The surface that this nanobody covers on Jac1, the mitochondrial J-type co-chaperone of Schizosaccharomyces pombe, is helical and mixes hydrophobic side chains with acidic and other polar ones. Every structure and outcome described here is computed, and no measured affinity backs any of them.

The target sequence is: FHSSSCQSEAKNFYKQFEGDISDPPPKGPFDIDLGALKSSYLRKMKTLHPDVAQGKDAALAQRDSAELSKAYNTLKAPLTRAEYILQLQGINPVSEDISNSDPEFLMEIMDVHENISASRDSPEKLLQLSQENQGRKVQEINEIRKAMESSNWDSALLYVNRLRYWNTIDKILHDL

The starting nanobody is: EVQLVESGGGLVQPGGSLTLSCAASGFTFSSNALAWYRQAPGKKRELVAGITSGGSTVYMDSVKGRFTISRDNAKNSVYLQMNSLRAEDTAVYYCATRLFGSYTYMDVWGQGTLVTVSS

Computed backbone of the complex, before any changes:
Amino acid sequence: FHSSSCQSEAKNFYKQFEGDISDPPPKGPFDIDLGALKSSYLRKMKTLHPDVAQGKDAALAQRDSAELSKAYNTLKAPLTRAEYILQLQGINPVSEDISNSDPEFLMEIMDVHENISASRDSPEKLLQLSQENQGRKVQEINEIRKAMESSNWDSALLYVNRLRYWNTIDKILHDL
Amino acid sequence: EVQLVESGGGLVQPGGSLTLSCAASGFTFSSNALAWYRQAPGKKRELVAGITSGGSTVYMDSVKGRFTISRDNAKNSVYLQMNSLRAEDTAVYYCATRLFGSYTYMDVWGQGTLVTVSS
């Protein structure tokens, strides 16, 4: 009960980098200047690193350092960034129903999995599947950007769920 | 030349059956997913059934249990068996596949075959 507003502010990942990156959608763009984000992260990390915090509570510096790292890693990747923005809007970014509501997408996912399995012994075909999957991810990211910057949260959730499937495909192809 | 040619459409009474066929040529049939779409007058084109290159199938809810998609790789053909037909199944039915780098769209289509379900 007490301190809940302080914990909420400490957990707002965009505020960890206030002044260095733009506000999230709908107020700001979906895209983040990743160079600016990284520079801000490294600069702030220098003052929070446990070895440097000799005049401070070292346990508090370790906790704040871990939280800053979590914010950086969340915001630097489009999928986790988009999931976080949905959470800021009060929307659960995880959905179990996308395949039931979109049989066309389900067919595409099933076909891609089958093609990967059939191509396991062909590095050339696996590379082609990986390149095709990067194209799918770019397309979904573009739709996420459009939806979030127009405050169309239902569409944003749809495309976040589609991107999550393609990120899973990337991991499968990487681990082969 | 890449082609998909549908056949088997016609006039049928409610409760009747039809089998649609789609003959493919000009590409490696066994490596591609295929699907049946339909378009009724004044409505947008919608997926009816799909079959992956490995033979897995999907169906729109309104046709589950009534329609069956299948493929015969030796004949370069995909089929749609339609049973228990209803008036709302009246549409032009299209066979489609994706060949040319679209990530989310079918990009090769047949000319369509008309199915009319009427008393």

Residues are numbered sequentially along each chain, not by an antibody scheme. At the outset, the binder's Ala35, Leu47 and Val58 cover a hydrophobic patch formed by target Pro103, Leu106, Met107 and Met110. Binder Tyr37 hydrogen-bonds to target Glu104, and the CDR2 loop to target Asp111, Glu114 and Asn115, while CDR3 reaches the target stretch from Glu132 to Gln139. Each round mutates the parent sequence, meaning the best design so far, and is judged against it.

The first round changes binder threonine 57 to methionine, arginine 98 to methionine and tyrosine 103 to histidine. Thr57 grazes target Met110, Arg98 grazes target Glu108, and Tyr103 rests on target Glu132, Gly135 and Arg136. The modelled interface deteriorates severely, and the nanobody can no longer be placed reliably. Losing the tyrosine's packing or a positive charge near an acidic surface could be responsible, but the three effects cannot be separated.

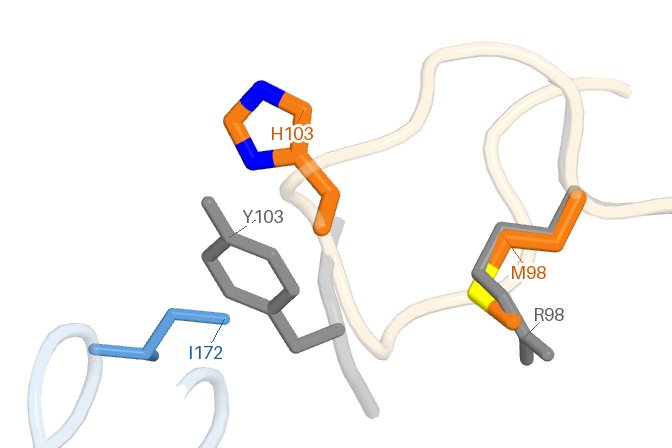
Tyrosine 103 to histidine and arginine 98 to methionine near target Ile172, with the old binder overlaid on the new pose, old side chains gray, new ones orange and target residues blue. In every panel, a dashed line is a polar contact in that particular model; the text goes by what most predictions agree on, which may be fewer bonds.

Round two changes alanine 33 to threonine, leucine 99 to threonine and phenylalanine 100 to tryptophan. Of these binder residues only Ala33 reaches the target, brushing its Asp111. The result is computed to be neutral. Thr33 meets target Met107 and hydrogen-bonds to Asp111, and Trp100 lies against target Asn115, Gln128, Leu129 and Glu132. Binder Ser53, however, loses its hydrogen bonds to target Asp111, which may cancel the gains.

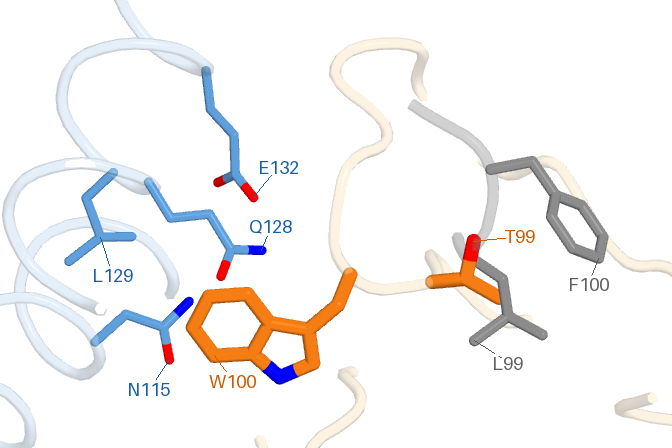
Phenylalanine 100 to tryptophan and leucine 99 to threonine, with target Asn115, Gln128, Leu129 and Glu132.

Round three repeats the mutations at 99 and 100 but takes alanine 33, beside target Asp111, to valine. Again the modelled interface holds level. Val33 contacts target Met107 and Asp111, and Trp100 contacts target Gln128 and Glu132, so added contact alone does not ensure a better prediction.

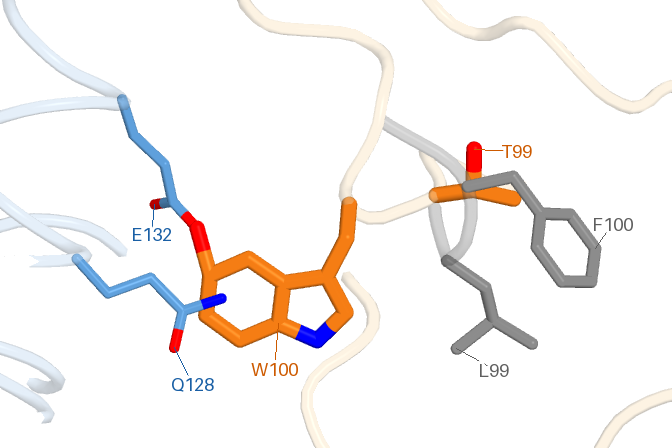
Phenylalanine 100 to tryptophan and leucine 99 to threonine, with target Gln128 and Glu132.

Round four changes leucine 99 to threonine, serine 102 to glycine and threonine 104 to histidine. Only Thr104 has a steady contact, a hydrogen bond to target Gln139. The modelled interface improves, and this becomes the parent sequence. None of the new residues holds the target steadily, but binder Tyr105 now packs against target Met107 and Glu108, and binder Met106 against Met107. The benefit is plausibly indirect, arising from how CDR3 settles.

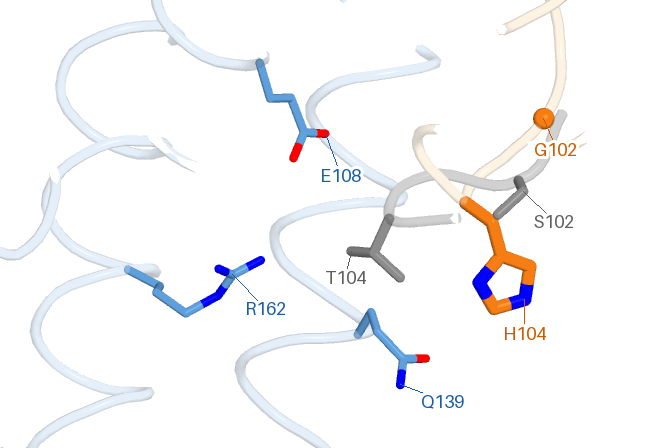
Threonine 104 to histidine and serine 102 to glycine, with target Glu108, Gln139 and Arg162.

In round five, phenylalanine 100 goes to tryptophan and glycine 102 to lysine; neither old residue has a lasting target contact. The pair is computed to be probably unfavorable. The binder shifts, placing Trp100 on target Glu132, Gly135 and Arg136, with Lys102 just reaching target Gln131. Binder Val58 loses target Pro103 and Met110, a hydrophobic cost that may outweigh the new contacts.

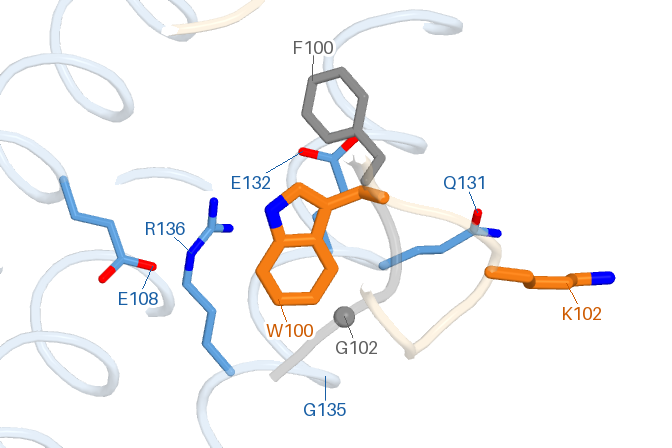
Phenylalanine 100 to tryptophan and glycine 102 to lysine, with target Glu108, Gln131, Glu132, Gly135 and Arg136.

Round six tests glycine 102 to lysine alone, at a position without a steady partner. The prediction is essentially unchanged. The lysine finds no partner either. As the pose shifts, binder Arg98 gains a salt bridge to target Glu108 while binder Tyr37 and Val58 lose some packing, apparently an even trade.

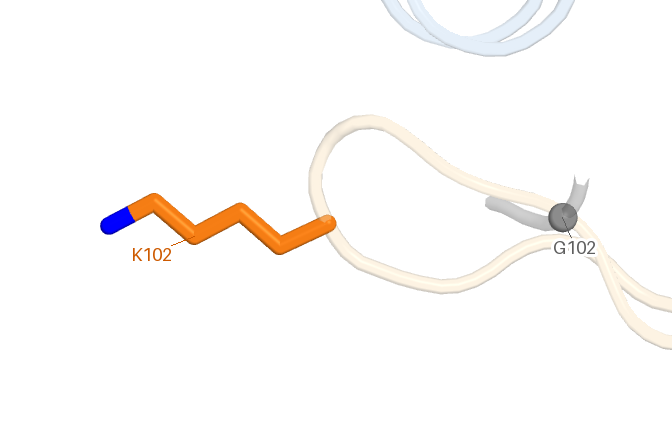
Glycine 102 to lysine, with no target residue close enough to draw.

Round seven combines alanine 33 to tryptophan with phenylalanine 100 to tryptophan. Ala33 lightly touches target Met107 and Asp111, whereas Phe100 has no stable contact. The modelled interface neither improves nor deteriorates. In a shifted pose, Trp33 covers those same two residues and Trp100 meets target Glu132 and Gly135. Binder Val58, Tyr103 and Tyr105 each lose a contact, suggesting that the large rings redistribute the packing.

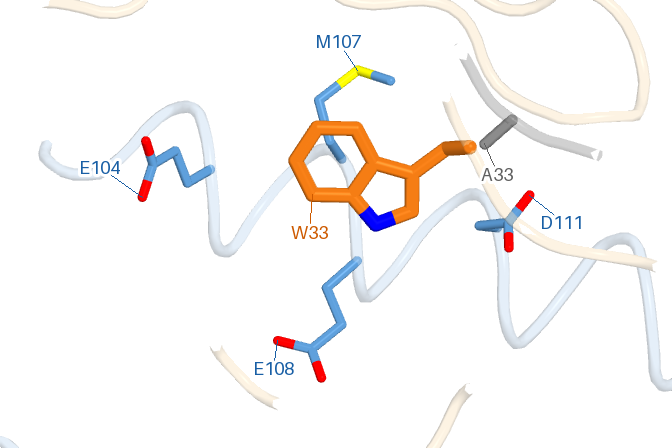
Alanine 33 to tryptophan, with target Glu104, Met107, Glu108 and Asp111.

Round eight changes glycine 102 to lysine and histidine 104 back to threonine, replacing two residues that lack steady contacts. This is computed to be slightly unfavorable. Thr104 only skims target Gly135, and binder Tyr105 leaves target Met107. Since the lysine alone is neutral, the comparison points to histidine as the better residue at 104, perhaps through loop shape.

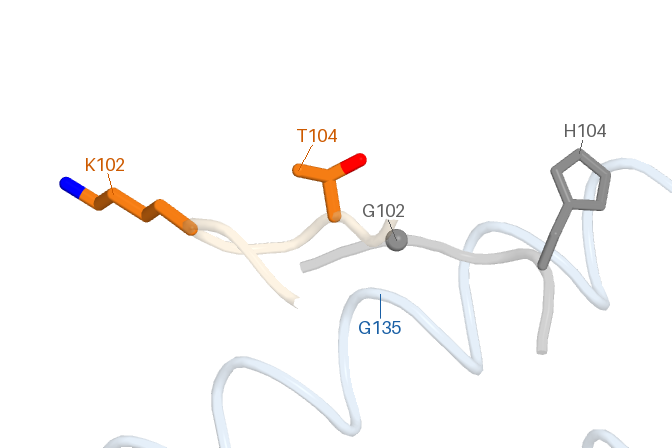
Glycine 102 to lysine and histidine 104 to threonine, with target Gly135.

Round nine takes threonine 99, which has no regular contact with the target, to valine. A slight improvement in the modelled interface makes this the parent sequence. Valine replaces a hydroxyl with a methyl group but does not engage the target either, so the contacts leave the gain unexplained.

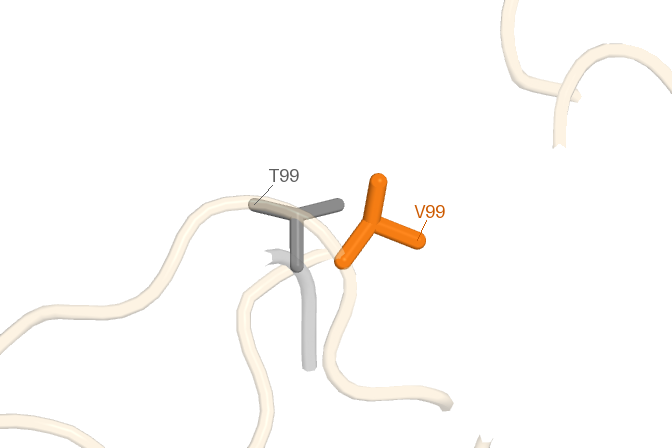
Threonine 99 to valine, with no target residue within drawing range.

Round ten changes valine 99 to threonine, glycine 102 to serine and histidine 104 to threonine, none of them in steady contact beforehand. The modelled interface deteriorates. Thr104 grazes target Gln139, and binder Ala35 loses target Met107. This agrees with the idea that these CDR3 positions influence packing elsewhere.

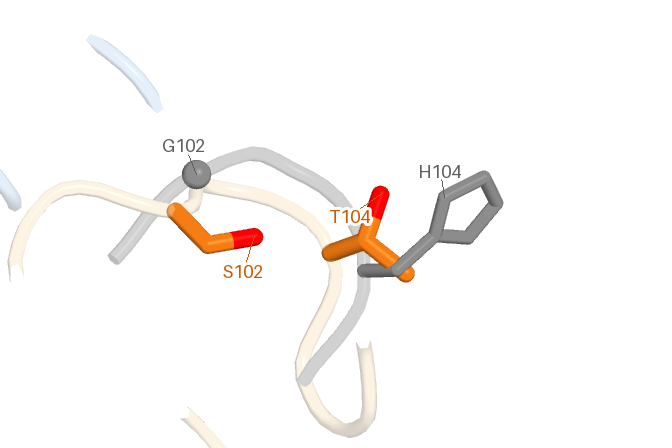
Histidine 104 to threonine and glycine 102 to serine, with no target residue near enough to show.

Round eleven mutates tyrosine 105 to histidine. The tyrosine lies against target Met107, Glu108 and Asp111 and hydrogen-bonds to the last. The mutation is computed to be unfavorable. His105 keeps none of these contacts, and binder Ala35 and Met106 also part from target Met107. The smaller ring probably lacks the reach to supply both packing and a hydrogen bond.

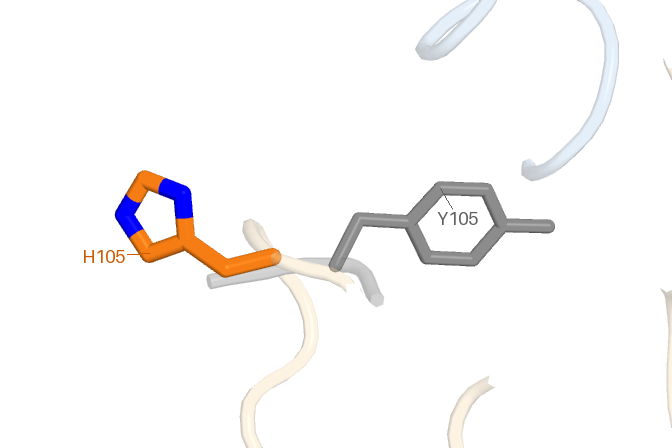
Tyrosine 105 to histidine, with no target residue close enough to draw.

Round twelve changes serine 31 to arginine, alanine 33 to tryptophan, phenylalanine 100 to tryptophan and glycine 101 to serine. Among the old residues, only Ala33 has even light contact, with target Met107 and Asp111. The combination is computed to be favorable and becomes the parent sequence. Arg31 makes a backbone hydrogen bond with target Asn115. Trp33 covers target Met107 and Asp111 and hydrogen-bonds to Glu108, while Trp100 lies on target Glu132, Gly135 and Arg136. The pose shifts, adding CDR2 packing on the target's Met107 and Met110 as binder Tyr105 gives up target Met107 and Glu108.

Tryptophan plausibly suits position 33 because it offers a broad face to methionine and a ring NH to glutamate. Yet the two tryptophans are neutral in round seven, so the gain seems to depend on Arg31, Ser101 or the inherited Val99, and no single mutation can take the credit.

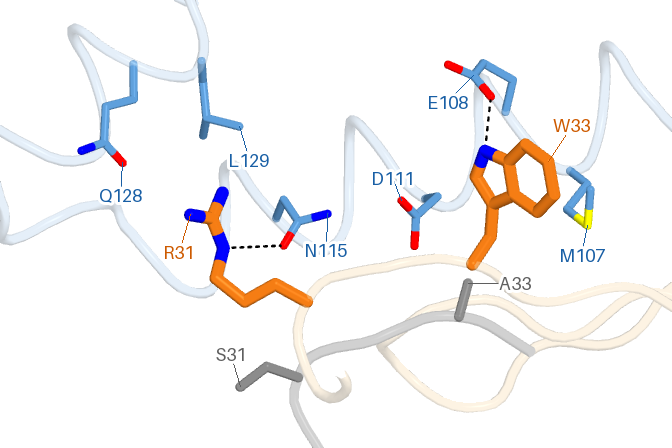
Alanine 33 to tryptophan and serine 31 to arginine, with target Met107, Glu108, Asp111, Asn115, Gln128 and Leu129.

Round thirteen revisits glycine 102 to lysine, now that the glycine brushes target Gln131 and Glu132. The computed effect is negligible. Lys102 packs against Gln131 and forms a backbone-to-backbone hydrogen bond with Glu132, but binder Thr52, Val58 and Trp100 each shed a contact, which may offset this.

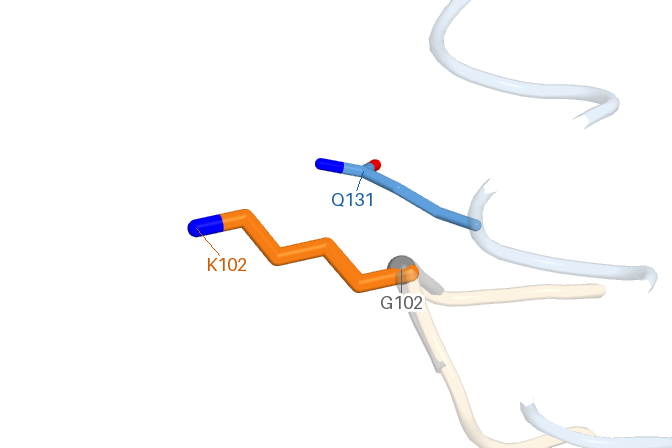
Glycine 102 to lysine, beside target Gln131.

Round fourteen pairs glycine 102 to lysine with asparagine 32 to tyrosine; Asn32 sits at the edge of target Asp111. The modelled interface is about as good as before. Tyr32 has no steady contact, and the backbone bond from Lys102 to target Glu132 may merely compensate for a lost hydrogen bond between binder Trp33 and target Glu108.

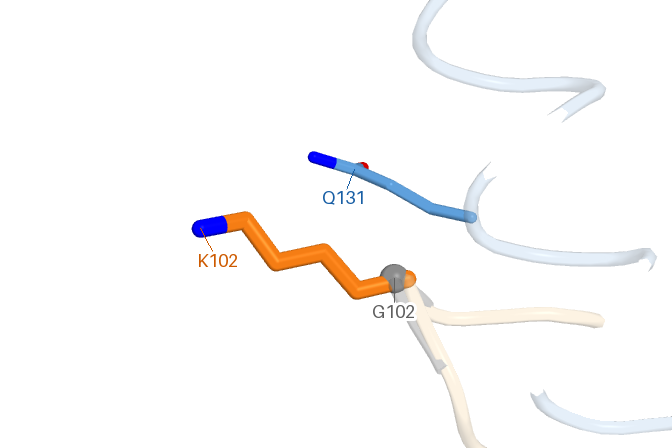
The glycine 102 to lysine mutation of this pair, with target Gln131.

Round fifteen changes serine 30, which has no stable contact, to aspartate, and asparagine 32, next to target Asp111, to tyrosine. These mutations are computed to be neutral. Asp30 finds no partner and Tyr32 only brushes Asp111. Binder Ser53 gains a hydrogen bond to target Asn115 while Trp33 loses its bond to target Glu108, likely another balanced exchange.

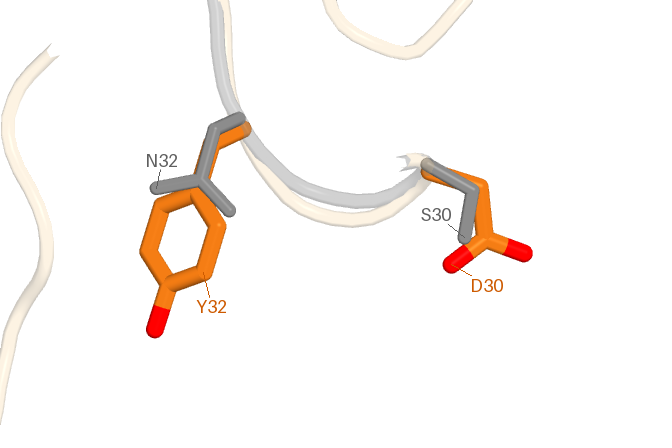
Asparagine 32 to tyrosine and serine 30 to aspartate, with no target residue near enough to show.

The best design is the one from round twelve, which is predicted to be far better than the start and has a confidently modelled interface. It carries Arg31, Trp33, Val99, Trp100, Ser101, Gly102 and His104.

Its sequence is: EVQLVESGGGLVQPGGSLTLSCAASGFTFSRNWLAWYRQAPGKKRELVAGITSGGSTVYMDSVKGRFTISRDNAKNSVYLQMNSLRAEDTAVYYCATRVWSGYHYMDVWGQGTLVTVSS

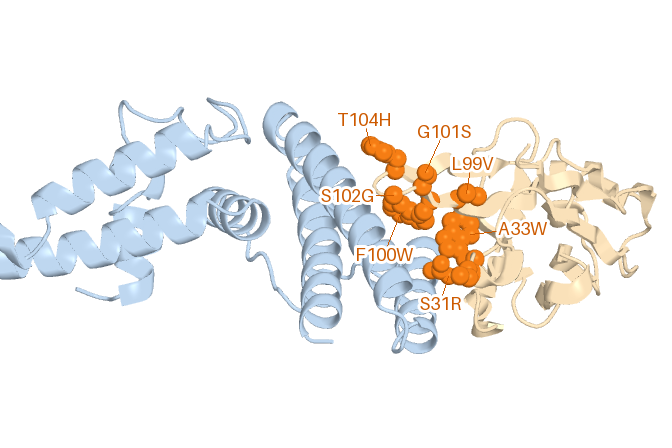
The final complex, with the target pale blue, the binder pale orange and side chains that differ from the start as orange spheres.

For this target, the predictions favor a binder that covers the hydrophobic patch around target Met107 and donates hydrogen bonds to the acidic residues beside it. Nonpolar side chains at binder positions 35, 47 and 58 provide the cover, together with Trp33, which also bonds to target Glu108. Binder Tyr37 serves target Glu104, and the small CDR2 residues Thr52, Ser53, Gly54 and Ser56 serve target Asp111 and Glu114. Aromatic rings at binder positions 100 and 103 lie along the target stretch from Gln131 to Arg136, while valine at 99 and histidine at 104 are mildly preferred without steady contacts of their own.

The predictions disfavor histidine in place of binder Tyr105, reverting the CDR3 positions 99, 102 and 104 to threonine, serine and threonine, and above all the joint replacement of Thr57, Arg98 and Tyr103 tried here. Lysine at 102 brings no computed benefit, and a new contact should always be weighed against the packing and hydrogen bonds it displaces.